# Tuning a nanobody against a methyltransferase helix and strand

The target was a methyltransferase type 11 domain-containing protein: MSGTVDDKYYQVIKPAGFAERLLIAAREKIYADFLAQMQPSHDSRIADIGISDVVTDGANVLERNYPHLANVTACGIGSAENFQRAFPAVHYRQIEPNAPLPFADNTFDIATANAVLEHVGSTVNQINFVRELARIARRVFISVPHRYFPVEHHTAIPLLHYNDRSFSAACALLGKSSWSDEANLILMTRAKLARLAAEAAPDIDAKIGTTGLNLGPFSSNLYLALKKRI

The starting binder was this nanobody (VHH): QVQLQESGGGLVQAGGSLRLSCAASGSIFDTDNMGWYRQAPGKQRELVAVIQGPEPDYADSVKGRFTISRDNAKNTVYLQMDSLRPEDTAVYYCNALNDEEWIKEYWGQGTQVTVSS

In silico complex, binder last:
């Protein structure tokens, strides 16, 4: 196990007011792009890796929107009592962080993970995470916050997250130094996501796209789609 | 189609330096993800360094000793290797990764680096 992950690994800052509406809109676009790229049927078997037990935060984009929840298997690192209460039709499976997923190859038609990849603690863990999703499912959809969006999603620091030094300095000045630590947050770029796909799934068709909110040429989120050749 | 050709390999004593070059025969854009891999005999190929735009990244085993850089006017990527160790002995491969649509990966033929003790 490389890298130490603190207890805040799966926690997100709840935005208020205007910022909350922007996050909701971004997540609705992520769901739309998931549908466009994955094209699930009513009987598609879907794995959702890394759910939030803070159900009211809106992070469980799939479970909030998808109509066929009995075909969904959700995975998280805890007991997820609030999640299971909110989504009783969803099958829940507790998993170990950064460990092999407890499923056989191609158990699912689709595996998805939203806002998880940036929190797995190291680049090696990111590669293994992508590799495991590609192992258990025929199609994969992973979304992450985009480093080059003018407002960083986790810290809300405008335009300073474009390089690691200015981001680290801003976090230190604002008393948020733990957020710049790579073990807690690995800021994702198109380049990093493409390298992860090439390392983890070299024989699988992979596509990088933008999703979430747009501010001119910038997007709030990126996605990685993997599609096995049949 | 991009074709990549490495040069600058050779034999060097431990503690010495080498500079590898990777020349591209097609246009390489600033947004292309350029990298160096290496493969020692009997081992898997491993990532050594990457650069996209102005920011490099390195494998832990080479941080502080290796420097990747690019000259877009010459369509060339460099790997400066300092403080070489016998365990750096490998075939070094240049790699380009384009992600404008489906991810496409291009490999050079490799150049041998041998570090004697």
């Amino acid at each position: 196990m490389s890298g130490t992950v603190d207890d805040k690994y799966y926690q997100v800052i709840k935005p208020a007011g205007f910022a909350e509406r922007l996050l909701i809109a971004a997540r609705e676009k992520i769901y739309a792009d998931f549908l466009a790229q994955m094209q699930p049927s009513h009987d598609s078997r879907i794995a959702d890796i890394g759910i939030s037990d803070v159900v009211t935060d809106g992070a469980n984009v799939l479970e909030r929107n998808y109509p066929h929840l009995a075909n969904v298997t959700a995975c998280g690192i805890g007991s997820a009592e609030n999640f299971q209460r909110a989504f009783p039709a969803v099958h829940y499976r507790q998993i170990e962080p950064n460990a092999p997923l407890p499923f056989a190859d191609n158990t699912f038609d689709i595996a998805t993970a939203n806002a998880v990849l940036e929190h797995v603690g190291s680049t090696v863990n990111q590669i293994n995470f992508v590799r495991e999703l590609a192992r258990i499912a025929r199609r994969v959809f992973i979304s992450v916050p985009h480093r080059y969006f003018p407002v960083e999603h986790h810290t809300a620091i405008p335009l300073l997250h474009y390089n690691d030094r200015s981001f680290s300095a801003a976090c230190a000045l604002l008393g948020k130094s733990s957020w710049s630590d790579e073990a807690n947050l690995i800021l994702m770029t198109r380049a990093k996501l493409a390298r992860l796909a090439a390392e983890a799934a070299p024989d699988i068709d992979a596509k990088i796209g933008t999703t979430g909110l747009n501010l001119g040429p910038f997007s709030s989120n990126l996605y990685l789609a993997l599609k096995k050749r049949i | 189609q991009v074709q990549l050709q490495e040069s600058g390999g050779g034999l060097v004593q431990a503690g010495g330096s080498l500079r590898l070059s990777c020349a591209a025969s097609g246009s390489i854009f600033d947004t292309d993800n350029m990298g160096w891999y290496r493969q020692a005999p009997g081992k898997q190929r491993e990532l050594v360094a990457v650069i996209q735009g102005p920011e490099p990244d390195y494998a832990d085993s080479v941080k502080g000793r290796f420097t990747i850089s690019r000259d877009n006017a010459k369509n060339t990527v460099y790997l400066q290797m300092d403080s070489l160790r016998p365990e750096d002995t490998a075939v070094y491969y240049c790699n380009a990764l384009n992600d404008e649509e489906w991810i496409k990966e291009y490999w050079g033929q490799g150049t041998q680096v041998t570090v004697s003790s």

No experiment stands behind any of this: the structures and binding outcomes are all predictions. Numbering runs sequentially along each chain, with no antibody scheme.

The site centred on a target helix, Arg190 to Glu199, and a strand, Asp205 to Ile208. On the helix, small alanines (Ala191, Ala194, Ala198) lay among charged side chains. The binder's Asn33, Tyr37 and Asn95 hydrogen-bonded to target Arg195, while its CDR3 spanned helix and strand.

## Step 1: Asn33 to Trp

With Asn33 to Trp included, the binder was predicted to fall far short of the starting design. In CDR1, Asn33 had hydrogen-bonded to the target's Ala191 backbone and Arg195. With Trp there was no reliable pose, perhaps because the ring was too bulky so near the helix. The start remained the current lead.

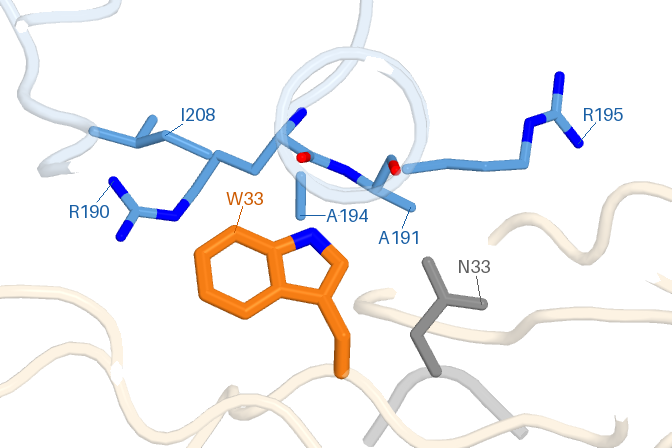
Asn33 to Trp, with the old side chain gray, the new one orange, and target residues including Ala191 and Arg195 blue. Throughout, dashed lines are the polar contacts of just the one model drawn; a bond that most other predictions lack is treated as absent in the text.

## Step 2: Asp57 to Glu

All told, the Asp57 to Glu variant bound more strongly in the model. Asp57 in CDR2 had lacked a steady partner, whereas Glu formed a salt bridge with target Lys192, presumably thanks to its extra methylene. Although binder Asn33 stopped packing against target Arg195, this became the current lead.

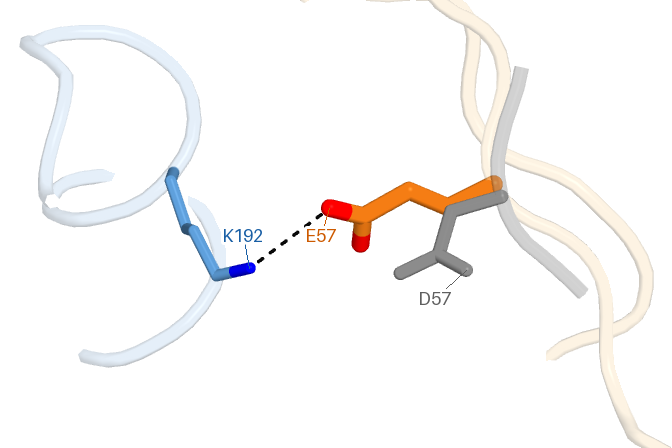
Asp57 to Glu, with target Lys192.

## Step 3: Asn33 to Tyr, Glu101 to Asp

The Asn33 to Tyr, Glu101 to Asp mutant was expected to bind far less avidly than the current lead. It could not be placed with confidence and was dropped. Glu101 in CDR3 had only grazed target Ala206 and Lys207, so another ring at position 33 was the likelier cause.

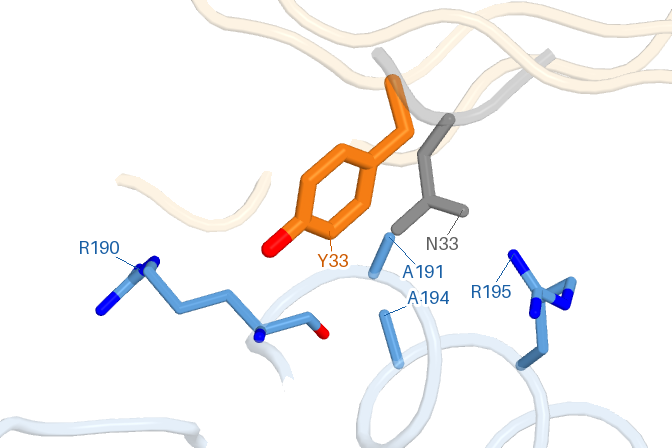
Asn33 to Tyr, with target Arg190, Ala191, Ala194 and Arg195.

## Step 4: Ile103 to Val, Glu105 to Arg

The Ile103 to Val, Glu105 to Arg variant bound worse, by prediction, and was discarded. In CDR3, Val kept Ile's contacts with target Ala194, Ala206 and Ile208, and Arg rested against Ala198, which Glu had only brushed. The contacts did not explain the decline, though Val may have filled the space less well.

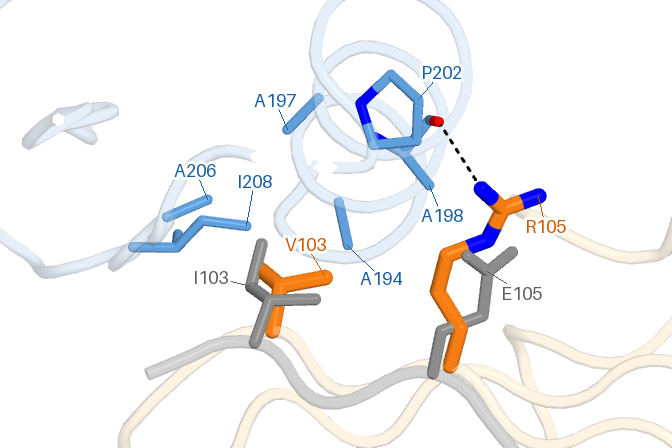
Ile103 to Val and Glu105 to Arg, with target Ala194, Ala198, Ala206 and Ile208.

## Step 5: Asn33 to Thr, Met34 to Leu

As long as it carried Asn33 to Thr and Met34 to Leu, the binder was predicted to trail the current lead badly. Thr lost Asn's hydrogen bonds to the helix, and Leu lost Met's faint contact with target Arg195. Binder Tyr37 gave up its hydrogen bonds to target Arg195 and Glu199, while Glu57 switched from target Lys192 to Arg195. The thinner polar network plausibly hurt, and neither edit was kept.

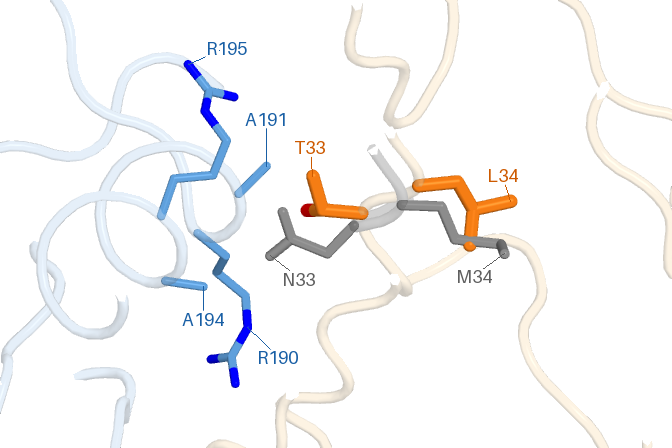
Asn33 to Thr and Met34 to Leu, with target Ala191 and Arg195.

## Step 6: Trp102 to Phe, Glu105 to Arg

Overall, the Trp102 to Phe, Glu105 to Arg variant was computed to bind much more weakly. Trp102 in CDR3 had covered target Asp205, Ala206, Lys207 and Lys227. The variant had no dependable pose from which to read a cause, and it was set aside.

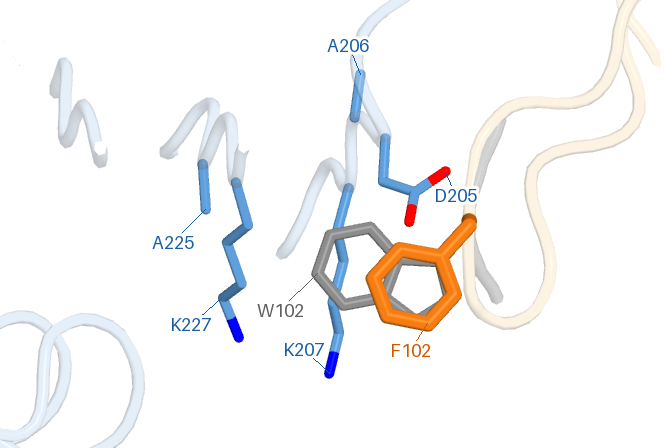
Trp102 to Phe, with target Asp205, Ala206, Lys207 and Lys227.

## Step 7: Gln52 to Ser, Glu105 to Gln

The Gln52 to Ser, Glu105 to Gln mutant was expected to bind less avidly than the current lead. The pose shifted, with CDR2 position 52 trading target Lys192 for Arg190. Gln105 hydrogen-bonded to the target backbone at Ala197, Ala201 and Ile204, but binder Asn33 and Tyr37 lost hydrogen bonds to the helix. That exchange seemed unfavorable, and the lead stood.

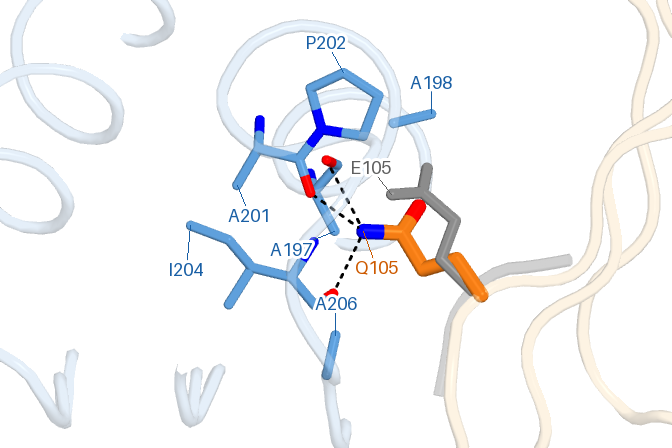
Glu105 to Gln, with target Ala197, Ala201 and Ile204 and the old binder laid onto the new pose.

## Step 8: Asn33 to Arg, Asp99 to Gly

The Asn33 to Arg, Asp99 to Gly variant bound far worse, according to the model. No trustworthy pose emerged, and both edits were dropped. Gly removed the CDR3 carboxylate that had paired with target Arg190, and Arg33 would have faced the like-charged target Arg195. Either could have been responsible.

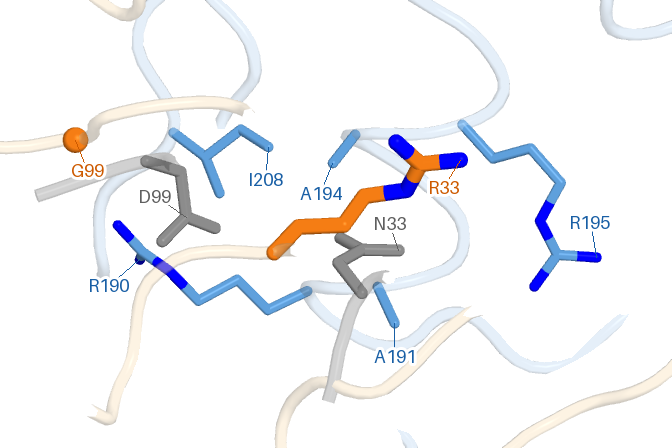
Asn33 to Arg and Asp99 to Gly, with target Arg190 and Arg195.

## Step 9: Asn33 to Asp, Leu97 to Glu

With Asn33 to Asp and Leu97 to Glu included, the binder was predicted to underperform the current lead severely. It found no convincing pose and was discarded. Leu97 in CDR3 had lain against target Ala194, Arg195 and Ala198, where burying a charge may have been costly, though Asp33 could also have contributed.

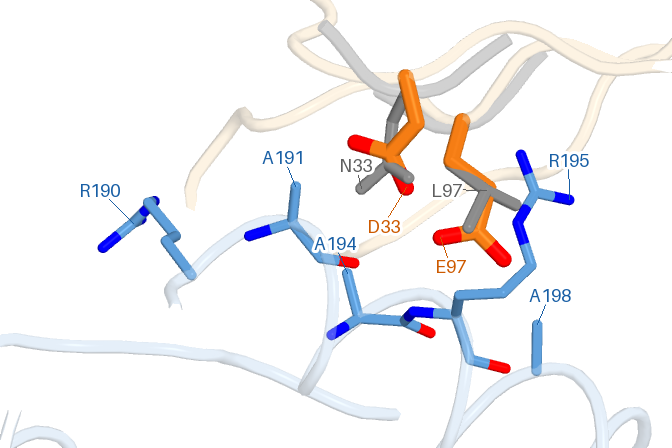
Leu97 to Glu and Asn33 to Asp, laid onto the earlier pose, with target Ala194, Arg195 and Ala198.

## Step 10: Glu55 to Tyr, Glu101 to Tyr

All told, the Glu55 to Tyr, Glu101 to Tyr variant was modelled as a much weaker binder. Position 55 in CDR2 lost its glancing contact with target Tyr162 and Asn163, position 101 stayed marginal, and binder Glu105 settled against target Ala198. These small changes did not explain so large a drop. The lead was unchanged.

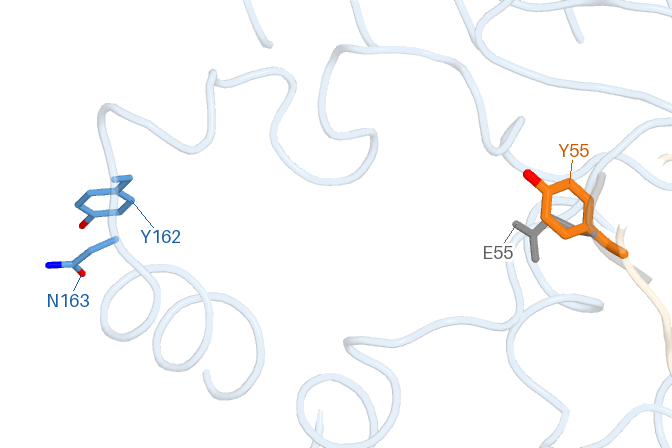
Glu55 to Tyr, with target Tyr162 and Asn163.

## Step 11: Asn33 to Glu, Leu97 to Ile, Trp102 to Phe, Glu105 to Arg

The mutant combining Asn33 to Glu, Leu97 to Ile, Trp102 to Phe and Glu105 to Arg was expected to bind more avidly, and it became the current lead. Glu33 formed a salt bridge with target Arg195, as did binder Glu57 on leaving target Lys192. Framework Leu47 packed against the same arginine, and Arg105 paired with target Glu199.

Binder Tyr37 lost its hydrogen bonds, and Ile97 and Phe102 touched less of the target than their predecessors, so better charge pairing plausibly outweighed those losses. No single edit could be credited, but Phe102 and Arg105 had fared badly in step 6, suggesting that they depended on the accompanying edits.

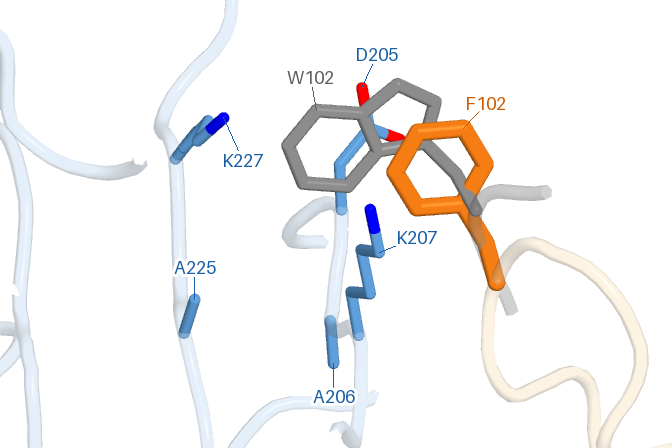
Trp102 to Phe, with target Asp205, Ala206, Lys207 and Lys227.

## Step 12: Gln52 to Ala, Asp99 to Leu, Ile103 to Val, Arg105 to Gln

The variant with Gln52 to Ala, Asp99 to Leu, Ile103 to Val and Arg105 to Gln bound worse, by prediction, and was dropped. Ala52 only skimmed target Ala191, and Val103 kept Ile's contacts. Leu99 and Gln105 lay against the helix but forfeited the salt bridges to target Arg190 and Glu199. That likely cost more than binder Glu57 recovered by pairing with target Lys192 again.

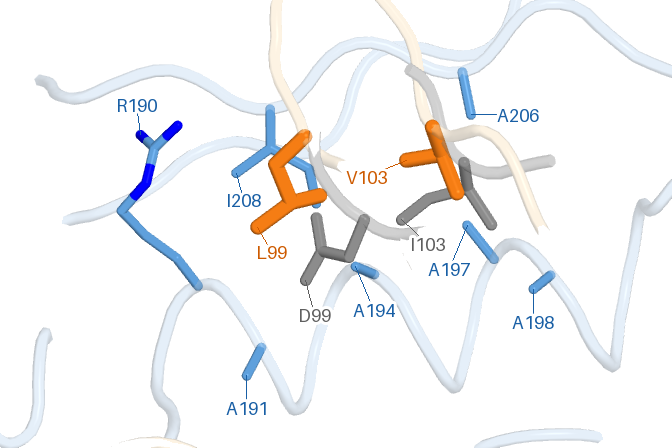
Ile103 to Val and Asp99 to Leu, with target Arg190, Ala194, Ala206 and Ile208.

## Step 13: Glu55 to Asp, Asp99 to Leu

As long as Glu55 to Asp and Asp99 to Leu were included, the binder was predicted to underperform the current lead. Neither acid at position 55 held a steady contact here. Leu99 touched target Ala194 in place of the salt bridge to Arg190, again suggesting that this charge pair mattered. The lead stood.

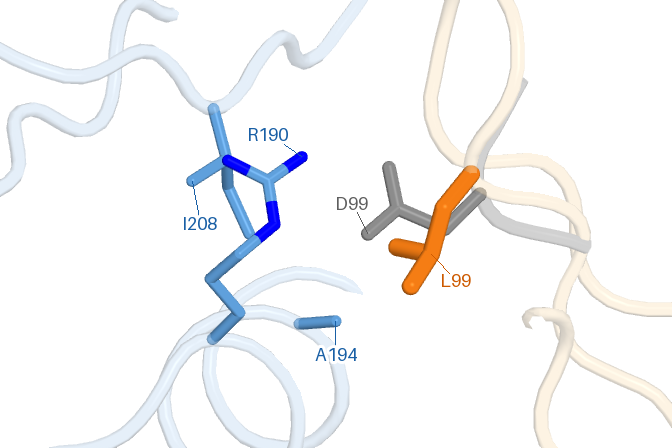
Asp99 to Leu, with target Arg190, Ala194 and Ile208.

## Step 14: Glu33 to Asn, Gln52 to Ser, Ile103 to Val, Arg105 to Gln

On balance, the variant with Glu33 to Asn, Gln52 to Ser, Ile103 to Val and Arg105 to Gln was computed to bind about as well as the current lead. The pose shifted, both edited salt bridges to target Arg195 and Glu199 disappeared, and Val103 kept only its backbone hydrogen bond. In apparent compensation, Asn33 met target Ala194, Ser52 reached Arg190, and Gln105 bonded to the target backbone as in step 7. The variant was not adopted.

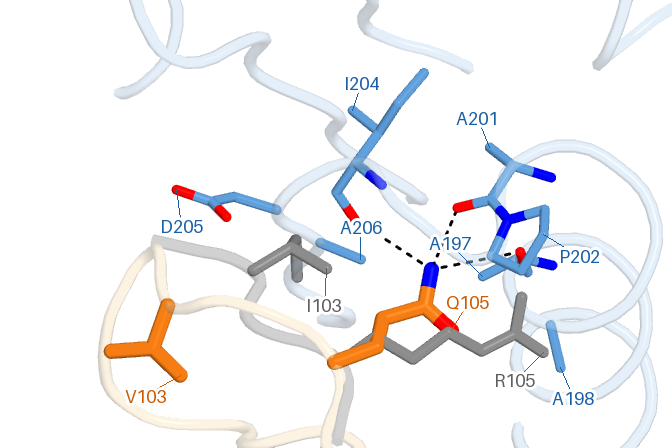
Arg105 to Gln and Ile103 to Val, with target Ala197, Ala201, Ile204 and Ala206 and the old binder laid onto the new pose.

## Step 15: Pro56 to Thr

The Pro56 to Thr mutant was expected to bind much as the current lead did. Neither residue at this CDR2 position engaged the target steadily, which fitted the neutral result. Pro stayed.

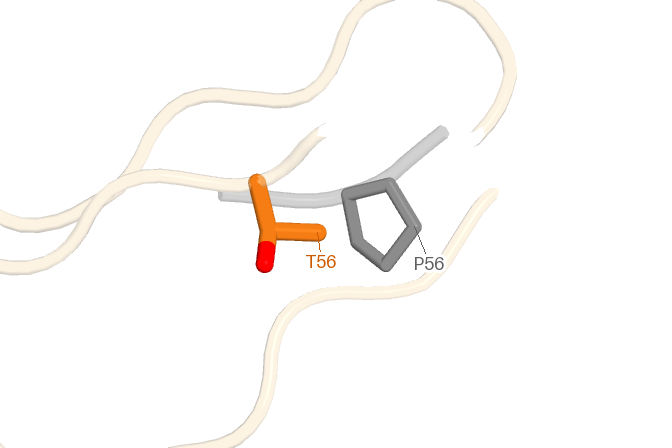
Pro56 to Thr, with no target residue close enough to draw.

## Step 16: Gln52 to Ala, Glu55 to Asp

The Gln52 to Ala, Glu55 to Asp variant bound better, according to the model, and was kept. Ala52 eased off target Ala191, while Asp55 gained a salt bridge to Arg147 and a hydrogen bond to Tyr148 in a target loop. Binder Glu33 and Ile97 added packing on the helix. Asp55 had found no partner in step 13, so trimming position 52 may have helped it reach, though neither edit was tried alone.

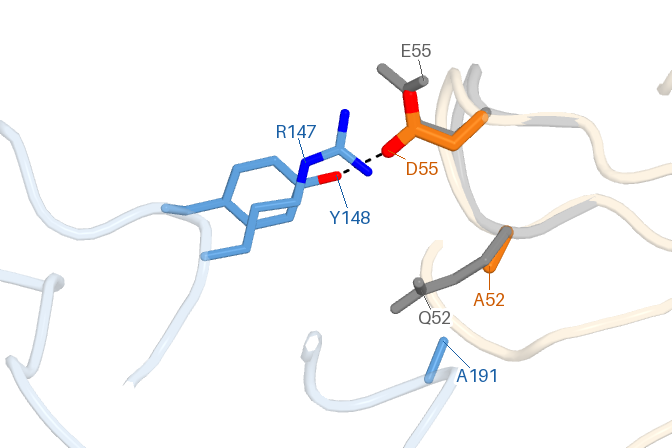
Glu55 to Asp and Gln52 to Ala, with target Arg147, Tyr148 and Ala191 and the old binder laid onto the new pose.

## What this target wants

The best design carried the edits of steps 2, 11 and 16, had a confidently modelled interface, and was predicted to bind far better than the start: QVQLQESGGGLVQAGGSLRLSCAASGSIFDTDEMGWYRQAPGKQRELVAVIAGPDPEYADSVKGRFTISRDNAKNTVYLQMDSLRPEDTAVYYCNAINDEEFIKRYWGQGTQVTVSS

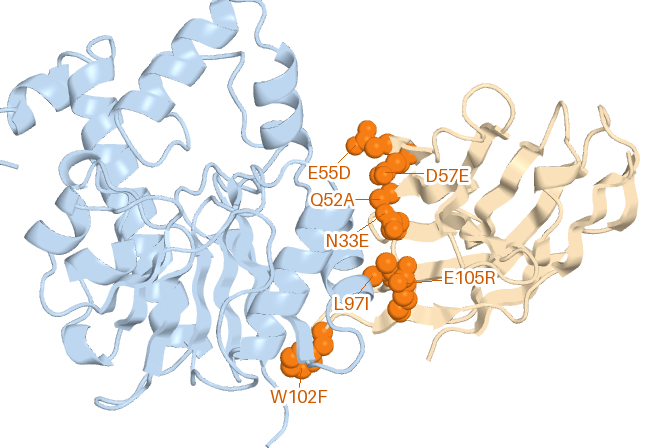
The final complex, with the target pale blue, the binder pale orange and side chains that differ from the start as orange spheres.

The predictions favored matching the target's charges: binder Glu33 and Glu57 against Arg195, Asp99 against Arg190, Arg105 against Glu199, and Asp55, accompanied by a small Ala52, against Arg147. They also favored hydrophobic packing, with binder Leu47 and Ile97 on the helix and Phe102 on the strand. Ile103 spanned both and held a backbone hydrogen bond to target Ala206.

They disfavored designs with an aromatic, Arg, Thr or Asp at binder position 33, Glu at 97, no acid at 99, or Tyr at both 55 and 101, and Val103 never appeared in an improvement. Most of these edits came in groups, so the preferences apply most safely to the combinations tried.